The binder covers an exposed strand of its target, along with the helices and loops on either side. This surface offers backbone groups for strand pairing, aromatic and proline rings for packing, and several acidic side chains. The target is a tyrosine specific protein phosphatases domain-containing protein from a Xanthomonadales bacterium.

Target sequence: MINASYNSDMLFLHKQWDKSVFQYNLNVGSITMMPKPPAGKQLSNFIQYLVSRKIHTVVSLLQFDEVHSFSLTSEGSVCESAGVEFINFPIQDHGVPQFFLPFNQLISTLFNSINAGENIAIHCYAGIGRTGLIAASILIKQGMDVDTALVKLSKTRGLRVPETIGQIAWLHRHASELSK

The starting design is a 71-residue minibinder whose first strand pairs with the target's exposed strand.

Starting sequence: MTEEEKEKELYELFKELFRLREEMVRNRYDGRKQARIYEIAQRISEISGKRLNFYYRVSRNGDFEMTLFFQ

The predicted pose of the binder on its target:
Amino acid sequence: MINASYNSDMLFLHKQWDKSVFQYNLNVGSITMMPKPPAGKQLSNFIQYLVSRKIHTVVSLLQFDEVHSFSLTSEGSVCESAGVEFINFPIQDHGVPQFFLPFNQLISTLFNSINAGENIAIHCYAGIGRTGLIAASILIKQGMDVDTALVKLSKTRGLRVPETIGQIAWLHRHASELSK
Amino acid sequence: MTEEEKEKELYELFKELFRLREEMVRNRYDGRKQARIYEIAQRISEISGKRLNFYYRVSRNGDFEMTLFFQ
Repeated sequence: MINASYNSDMLFLHKQWDKSVFQYNLNVGSITMMPKPPAGKQLSNFIQYLVSRKIHTVVSLLQFDEVHSFSLTSEGSVCESAGVEFINFPIQDHGVPQFFLPFNQLISTLFNSINAGENIAIHCYAGIGRTGLIAASILIKQGMDVDTALVKLSKTRGLRVPETIGQIAWLHRHASELSK
Repeated sequence: MTEEEKEKELYELFKELFRLREEMVRNRYDGRKQARIYEIAQRISEISGKRLNFYYRVSRNGDFEMTLFFQ
């Protein structure tokens, strides 16, 4: 039975994807940290999986070269077709935002979406470094101190986020401006 | 390629990129236009030796925003 096999395969994929996405719940809304989505035919299935988890917005932090190399140039189209907002905000791998003002505008946008009860998913390559930096910035804007935000996000992710000393230092340097 | 040939190609590439961006900003997102913008940005980066990048957002209704920058 082709339909029975397809349904069994989709249930298996959803259970595997449940193990690779890491949701942090706020008073309303949520932040999900995850690695890059699968490319190709599975991309649309993965985005539908995110819809089933009530994800309203997907944020990709992949650089242009990464988007191309990982065959994810259609991620925005697939999200749009599924009724999911898509944002690509490239940050250099192992790096920090190049320009604070556009970054702060992104954080304000995501903060407002979460406070409206929406759920966002953030990914880079592994969902740890650059992703942890965005997630932490949102928590800092919510009023959490940097160290507490990193402890909570690291607990959710199951390992330390973000990845680098430079990313952690960047958060400390900009915490006051992020909180405004 | 000569410097003059590089400059001419870069001009035409930026012209096409900005046209595609403005079409999507004015009307709506189009995945094929975005795919072409990726190709253009790759070629600009190859010719100029600088990495052209952009932030972009596609709202649920297809509204589009894009900001270009060199990395």

All structures and binding effects here are computed rather than measured, so they may be mistaken. Each variant is made from the working design, the best so far, and compared with it.

## F70L/Q71M

Would F70L/Q71M, at the binder's C-terminus, loosen its hold on the target? Yes, the predicted hold is weaker. Binder F70 makes a backbone hydrogen bond to target Q98, whereas leucine only grazes target F99. Methionine rests against target Q98, giving up glutamine's hydrogen bond to target Q63. Binder Y55 also leaves target P90 and P102, suggesting a wider shift.

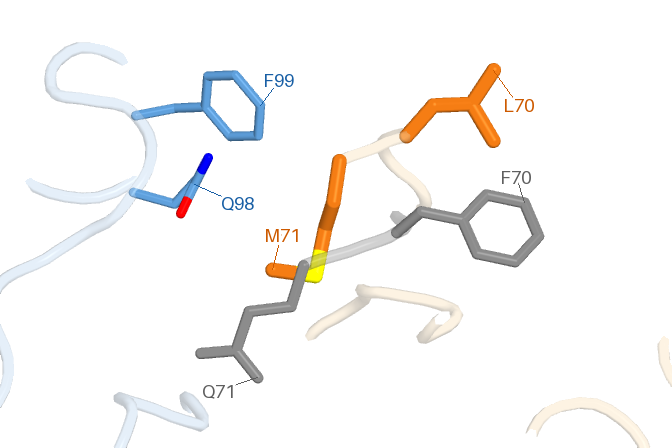
F70L/Q71M near target Q98 and F99, with the old binder overlaid on the new pose, old side chains gray, new ones orange and target residues blue. Here and below, any dashes link polar atoms that lie close in one sampled model; the text counts only contacts that most of the models share.

## Y29E/Q71E

Does Y29E/Q71E compromise binding relative to the working design? Yes, severely, according to the prediction. In a binder loop, Y29 lies against target G76 and S77 and hydrogen-bonds to S77, which glutamate hardly reaches. Binder E71 trades target Q63 for Q98, and the salt bridge from binder R51 to target D65 disappears. Losing the broad tyrosine ring plausibly contributes.

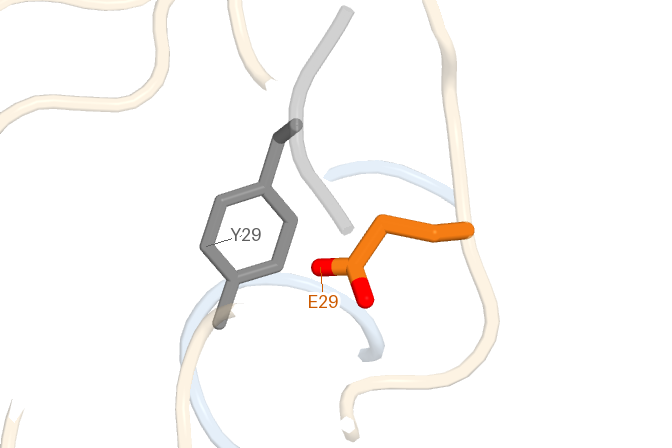
Y29E, with the old binder overlaid on the new pose and no target residue near enough to draw.

## Y38F/R57Y

Does Y38F/R57Y impair binding? No, predicted binding is about the same, and the working design stays. On the binder's second helix, phenylalanine covers target F64, V67 and T73 as tyrosine does, so the hydroxyl seems dispensable. On its first strand, Y57 keeps arginine's packing against target E85 and I87, with a hydrogen bond to E85 replacing the salt bridge.

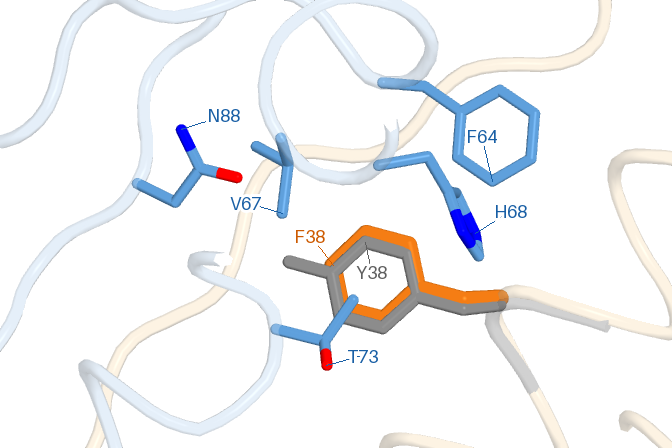
Y38F among target F64, V67, H68, T73 and N88.

## Y38R/R60H

Would Y38R/R60H weaken the binder's grip? Yes, it is expected to weaken greatly. Arginine at binder position 38 keeps target F64 but loses V67 and T73, and its charge probably suits this largely nonpolar patch poorly. In the loop after the binder's first strand, H60 touches only target G83, without arginine's salt bridge to target E118 or hydrogen bond to the H56 backbone. Neither replacement can be blamed alone.

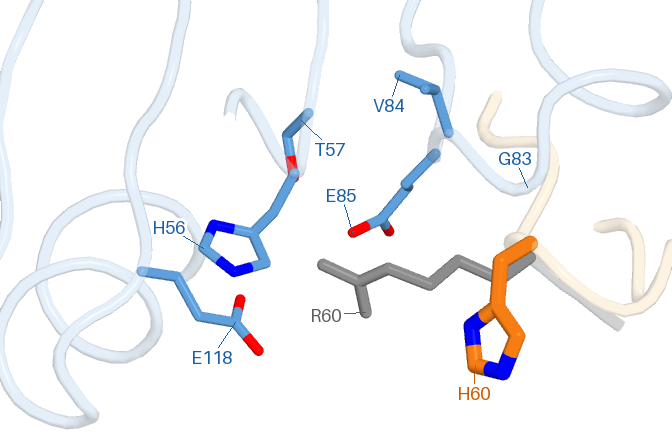
R60H near target H56, G83, V84, E85 and E118.

## Y55W/V58T

Does Y55W/V58T, in the binder's first strand, fall short of the working design? Yes, modelled binding is far worse. Binder Y55 sits against target F89, P90 and P102, while the bulkier tryptophan meets I87 and F89. Threonine preserves the backbone pairing with target F86 but loses valine's packing against target E80. Strand pairing apparently needs well-fitting side chains too.

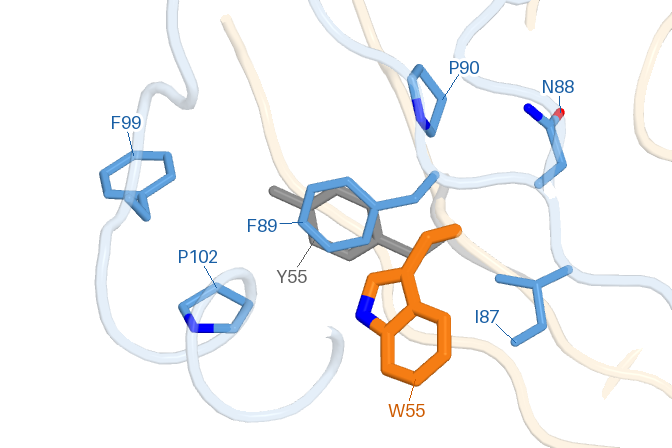
Y55W beside target I87, F89, P90, F99 and P102.

## A41Q/L52R

Is binding impaired by A41Q/L52R? Yes, the prediction is much poorer. Binder A41, on the second helix, sits against target F64, which binder L52 brushes from the first strand. The variant cannot be placed reliably on the target, so its contacts are unknown. Longer, polar side chains may crowd that ring, but this is an inference.

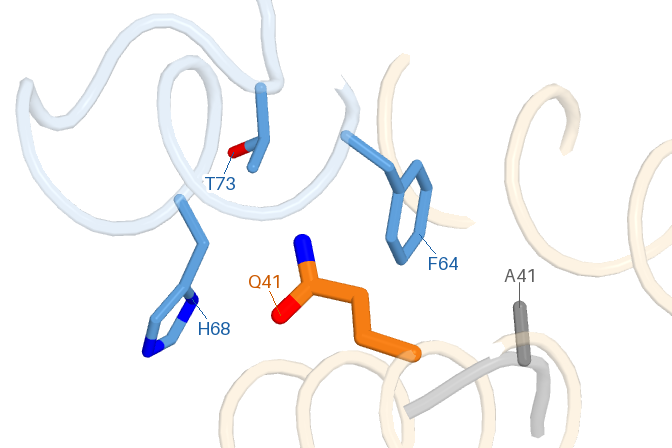
A41Q with target F64, H68 and T73.

## R51Q/L52I

Would R51Q/L52I compromise the hold? Yes, it is predicted to loosen. Just before the binder's first strand, R51 forms a salt bridge with target D65, whereas neutral glutamine merely skims target Q63. Isoleucine, like leucine, scarcely meets target F64. The missing polar link may matter, as may binder Y55 slipping off target P90 and P102.

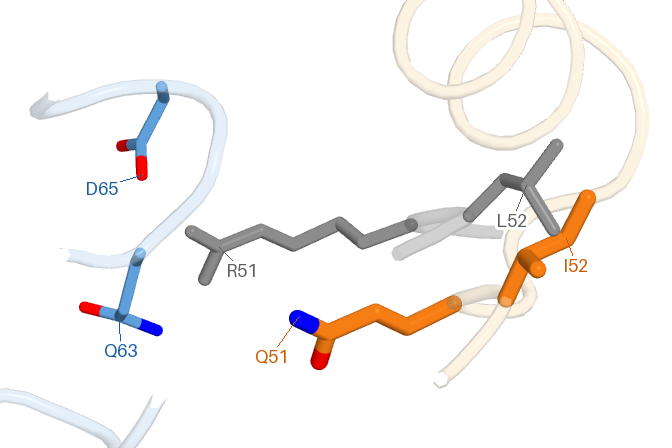
R51Q/L52I near target Q63 and D65.

## F54A/F70W

Does F54A/F70W cost binding relative to the working design? No, it is a predicted improvement, and both replacements carry forward. Alanine on the binder's first strand still touches target F64, and tryptophan on the second keeps the backbone hydrogen bond to target Q98. The gains lie elsewhere: binder Q42, Y55 and Y56 now reach target H68, F99 and F64, respectively, though binder Y29 loses its hydrogen bond to the target S77 side chain. A smaller residue at 54 may let the surfaces settle together, but neither replacement is tested alone.

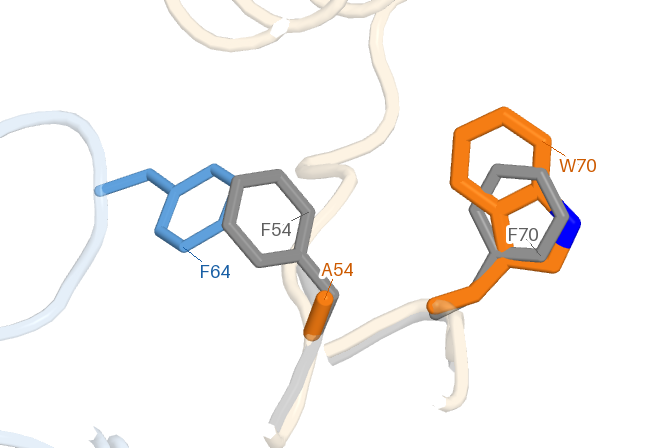
F54A/F70W with target F64.

## R51H/R60E

Does R51H/R60E harm binding? No, computed binding is essentially intact, though the variant is not adopted. Binder H51 hydrogen-bonds to target D65 in place of the salt bridge. Binder E60 keeps target G83, loses the links to H56 and E118, and brings a like charge near target E85. These contacts do not explain why the change is tolerated.

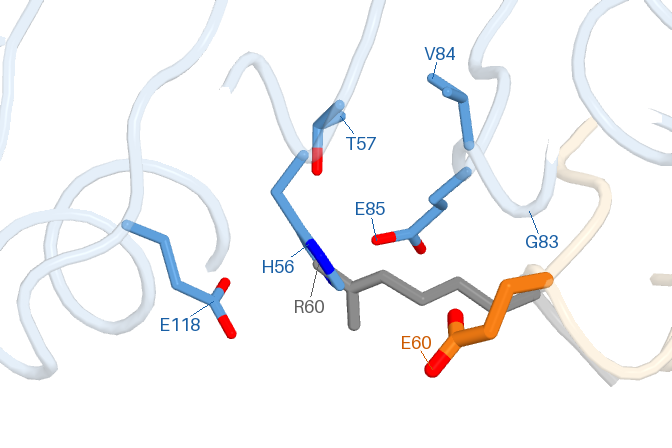
R60E near target H56, G83, E85 and E118.

## Q42H/G62S

Would Q42H/G62S loosen the hold? Unlikely; the predicted hold stays about level, and the working design is unchanged. On the binder's second helix, histidine loses glutamine's contact with target H68. On its second strand, serine packs against and hydrogen-bonds to target E80, which glycine barely reaches. The loss and gain may cancel.

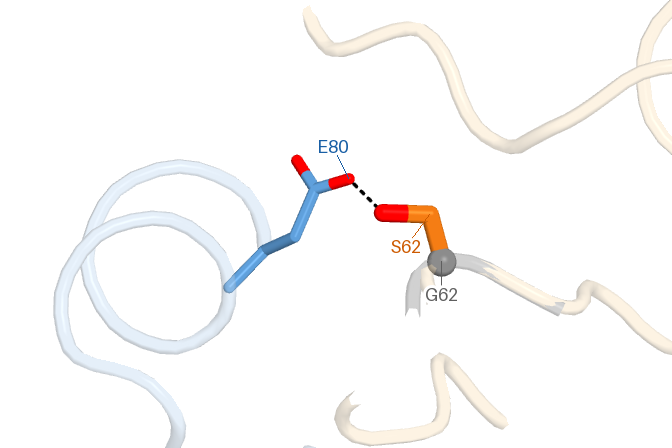
G62S beside target E80.

## L52M/N53W

Does L52M/N53W set binding back from the working design? Yes, by a large predicted margin. Binder N53 hydrogen-bonds to the backbone of target F64 and touches F64 and P90. Tryptophan instead spreads over target F89, P90, F99 and P102, bonding to the P90 backbone, while binder M52 finds no lasting contact. Binder Y29, Q42 and R51 lose links to target S77, H68 and D65, so the large ring may gain its seat at the expense of the wider interface.

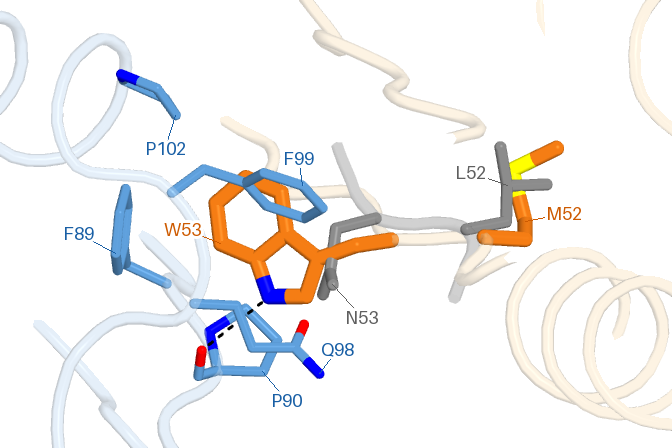
L52M/N53W near target F89, P90, F99 and P102, with the old binder overlaid on the new pose.

## Q34R/S59T

Does Q34R/S59T impair binding? Yes, modelled binding drops sharply. Binder position 34, on the second helix, goes from grazing target F64 to grazing T73. Position 59, on the first strand, remains at the fringe of target E80 and E85. These faint contacts explain little, although binder Y55 and R60 also lose packing against target F99 and E85, respectively.

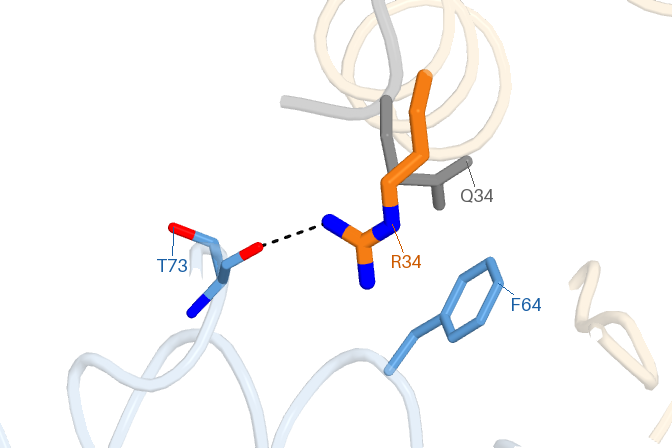
Q34R near target F64 and T73.

## S59T/Q71M

Would S59T/Q71M weaken the hold? Unlikely; it is predicted to tighten, and this becomes the working design. Binder T59, like serine, only skirts target E80 and E85. Binder M71 gives up the hydrogen bond to target Q63 but lies along Q63, P90, I91 and Q92, a plausible gain for a flexible, nonpolar side chain. Each replacement has also appeared in a poorer variant, so context seems important: beside L70, methionine meets target Q98 instead.

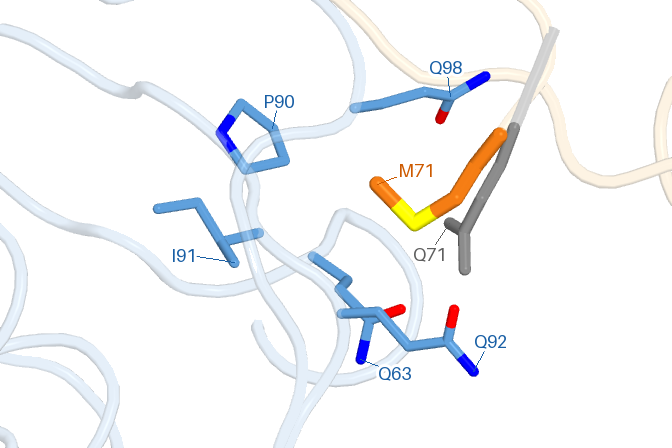
Q71M among target Q63, P90, I91, Q92 and Q98.

## Y29H/T59V

Does Y29H/T59V compromise binding relative to this working design? Yes, the computed loss is large. Binder Y29 covers target G76, S77 and E80 and hydrogen-bonds to the S77 backbone, while the smaller histidine touches and bonds only to E80. Binder V59 gains packing against target E85 as binder R57 loses it. As with Y29E, leaving target G76 and S77 is a plausible cause.

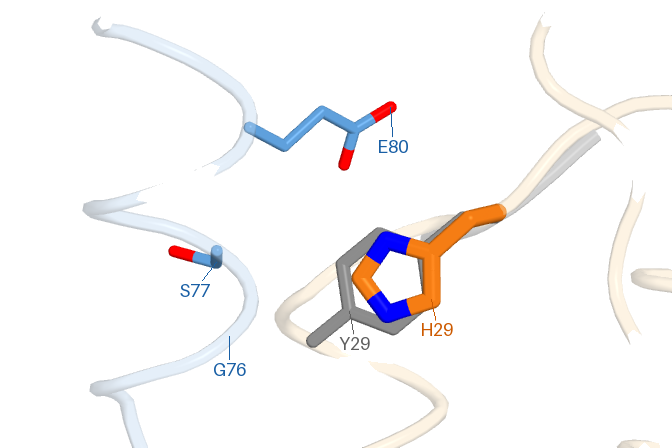
Y29H beside target G76, S77 and E80.

## R28G/M71Q

Does binding suffer with R28G/M71Q? Yes, it is expected to weaken. Glycine removes the salt bridge from binder loop residue R28 to target E80. Glutamine at binder position 71 regains its hydrogen bond to target Q63 but leaves P90, I91 and Q92. Either loss could account for the decline.

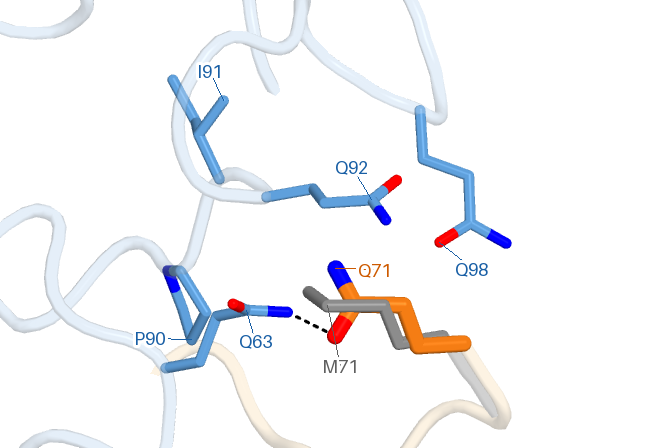
M71Q near target Q63, P90, I91 and Q92.

## R57H/M71Q

Would R57H/M71Q compromise the grip? Yes, the modelled grip is weaker. Binder H57 still lies against target E85 and I87, but offers E85 a hydrogen bond instead of a salt bridge. Binder Q71 again exchanges methionine's packing for a hydrogen bond to target Q63. Since R57Y makes a similar trade in a tolerated variant, losing methionine is the likelier cause.

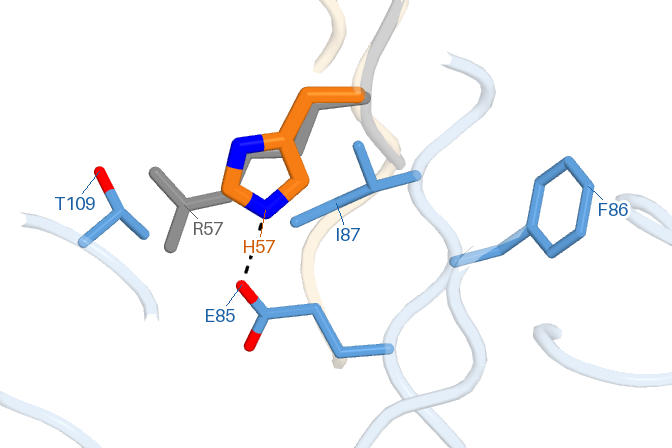
R57H beside target E85, F86, I87 and T109.

## Y38M/R57K

Does Y38M/R57K fall behind the working design? No, it roughly matches it in predicted binding and is not carried forward. Binder M38 covers target F64, V67 and T73 as tyrosine does, while binder K57 retains the packing against target E85 and I87 and the salt bridge to E85. Both seem to preserve the chemistry their sites need.

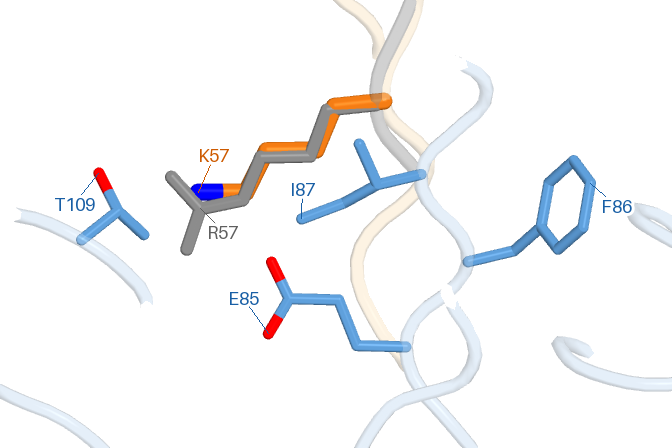
R57K beside target E85, F86, I87 and T109.

## What the target asks of a binder

The best design overall carries F54A/S59T/F70W/Q71M. It is predicted to bind far better than the start, and its interface is modelled with confidence.

Final sequence: MTEEEKEKELYELFKELFRLREEMVRNRYDGRKQARIYEIAQRISEISGKRLNAYYRVTRNGDFEMTLFWM

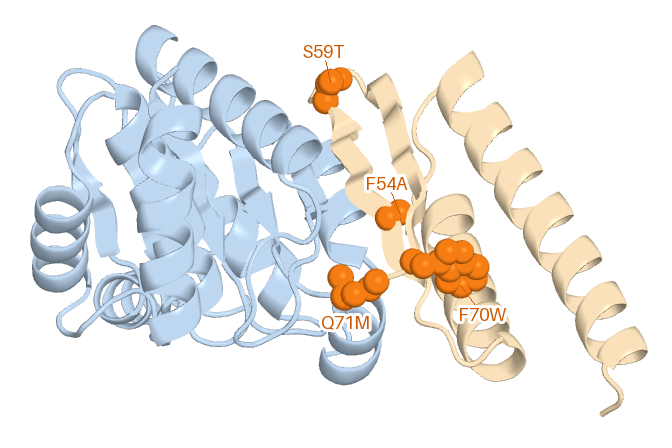
The whole final complex, with the target pale blue, the binder pale orange and side chains that differ from the start as orange spheres.

The predictions favor a binder that pairs its strand with the target's, through backbone hydrogen bonds from binder Y56 and V58 to target N88 and F86. On one side, they favor tyrosine at binder position 29 against target G76 and S77, with binder R28 bridging to target E80. On the other, they favor binder Y55 against target F89, P90, F99 and P102, and binder M71, alongside W70, reaching target P90, I91 and Q92.

Around target F64, the preferred binder has alanines at 41 and 54, asparagine at 53, and tyrosine, phenylalanine or methionine at 38. Binder position 57 accepts arginine, lysine or tyrosine, position 51 appears to benefit from a polar link to the target, and the salt bridge from position 60 seems dispensable.

Because the replacements come in pairs, what to avoid remains an inference. The predictions disfavor long polar or charged side chains at binder positions 38, 41 and 52, tryptophan at 53 or 55, and glutamate or histidine at 29. Above all, they favor new contacts that leave the rest of the interface largely in place.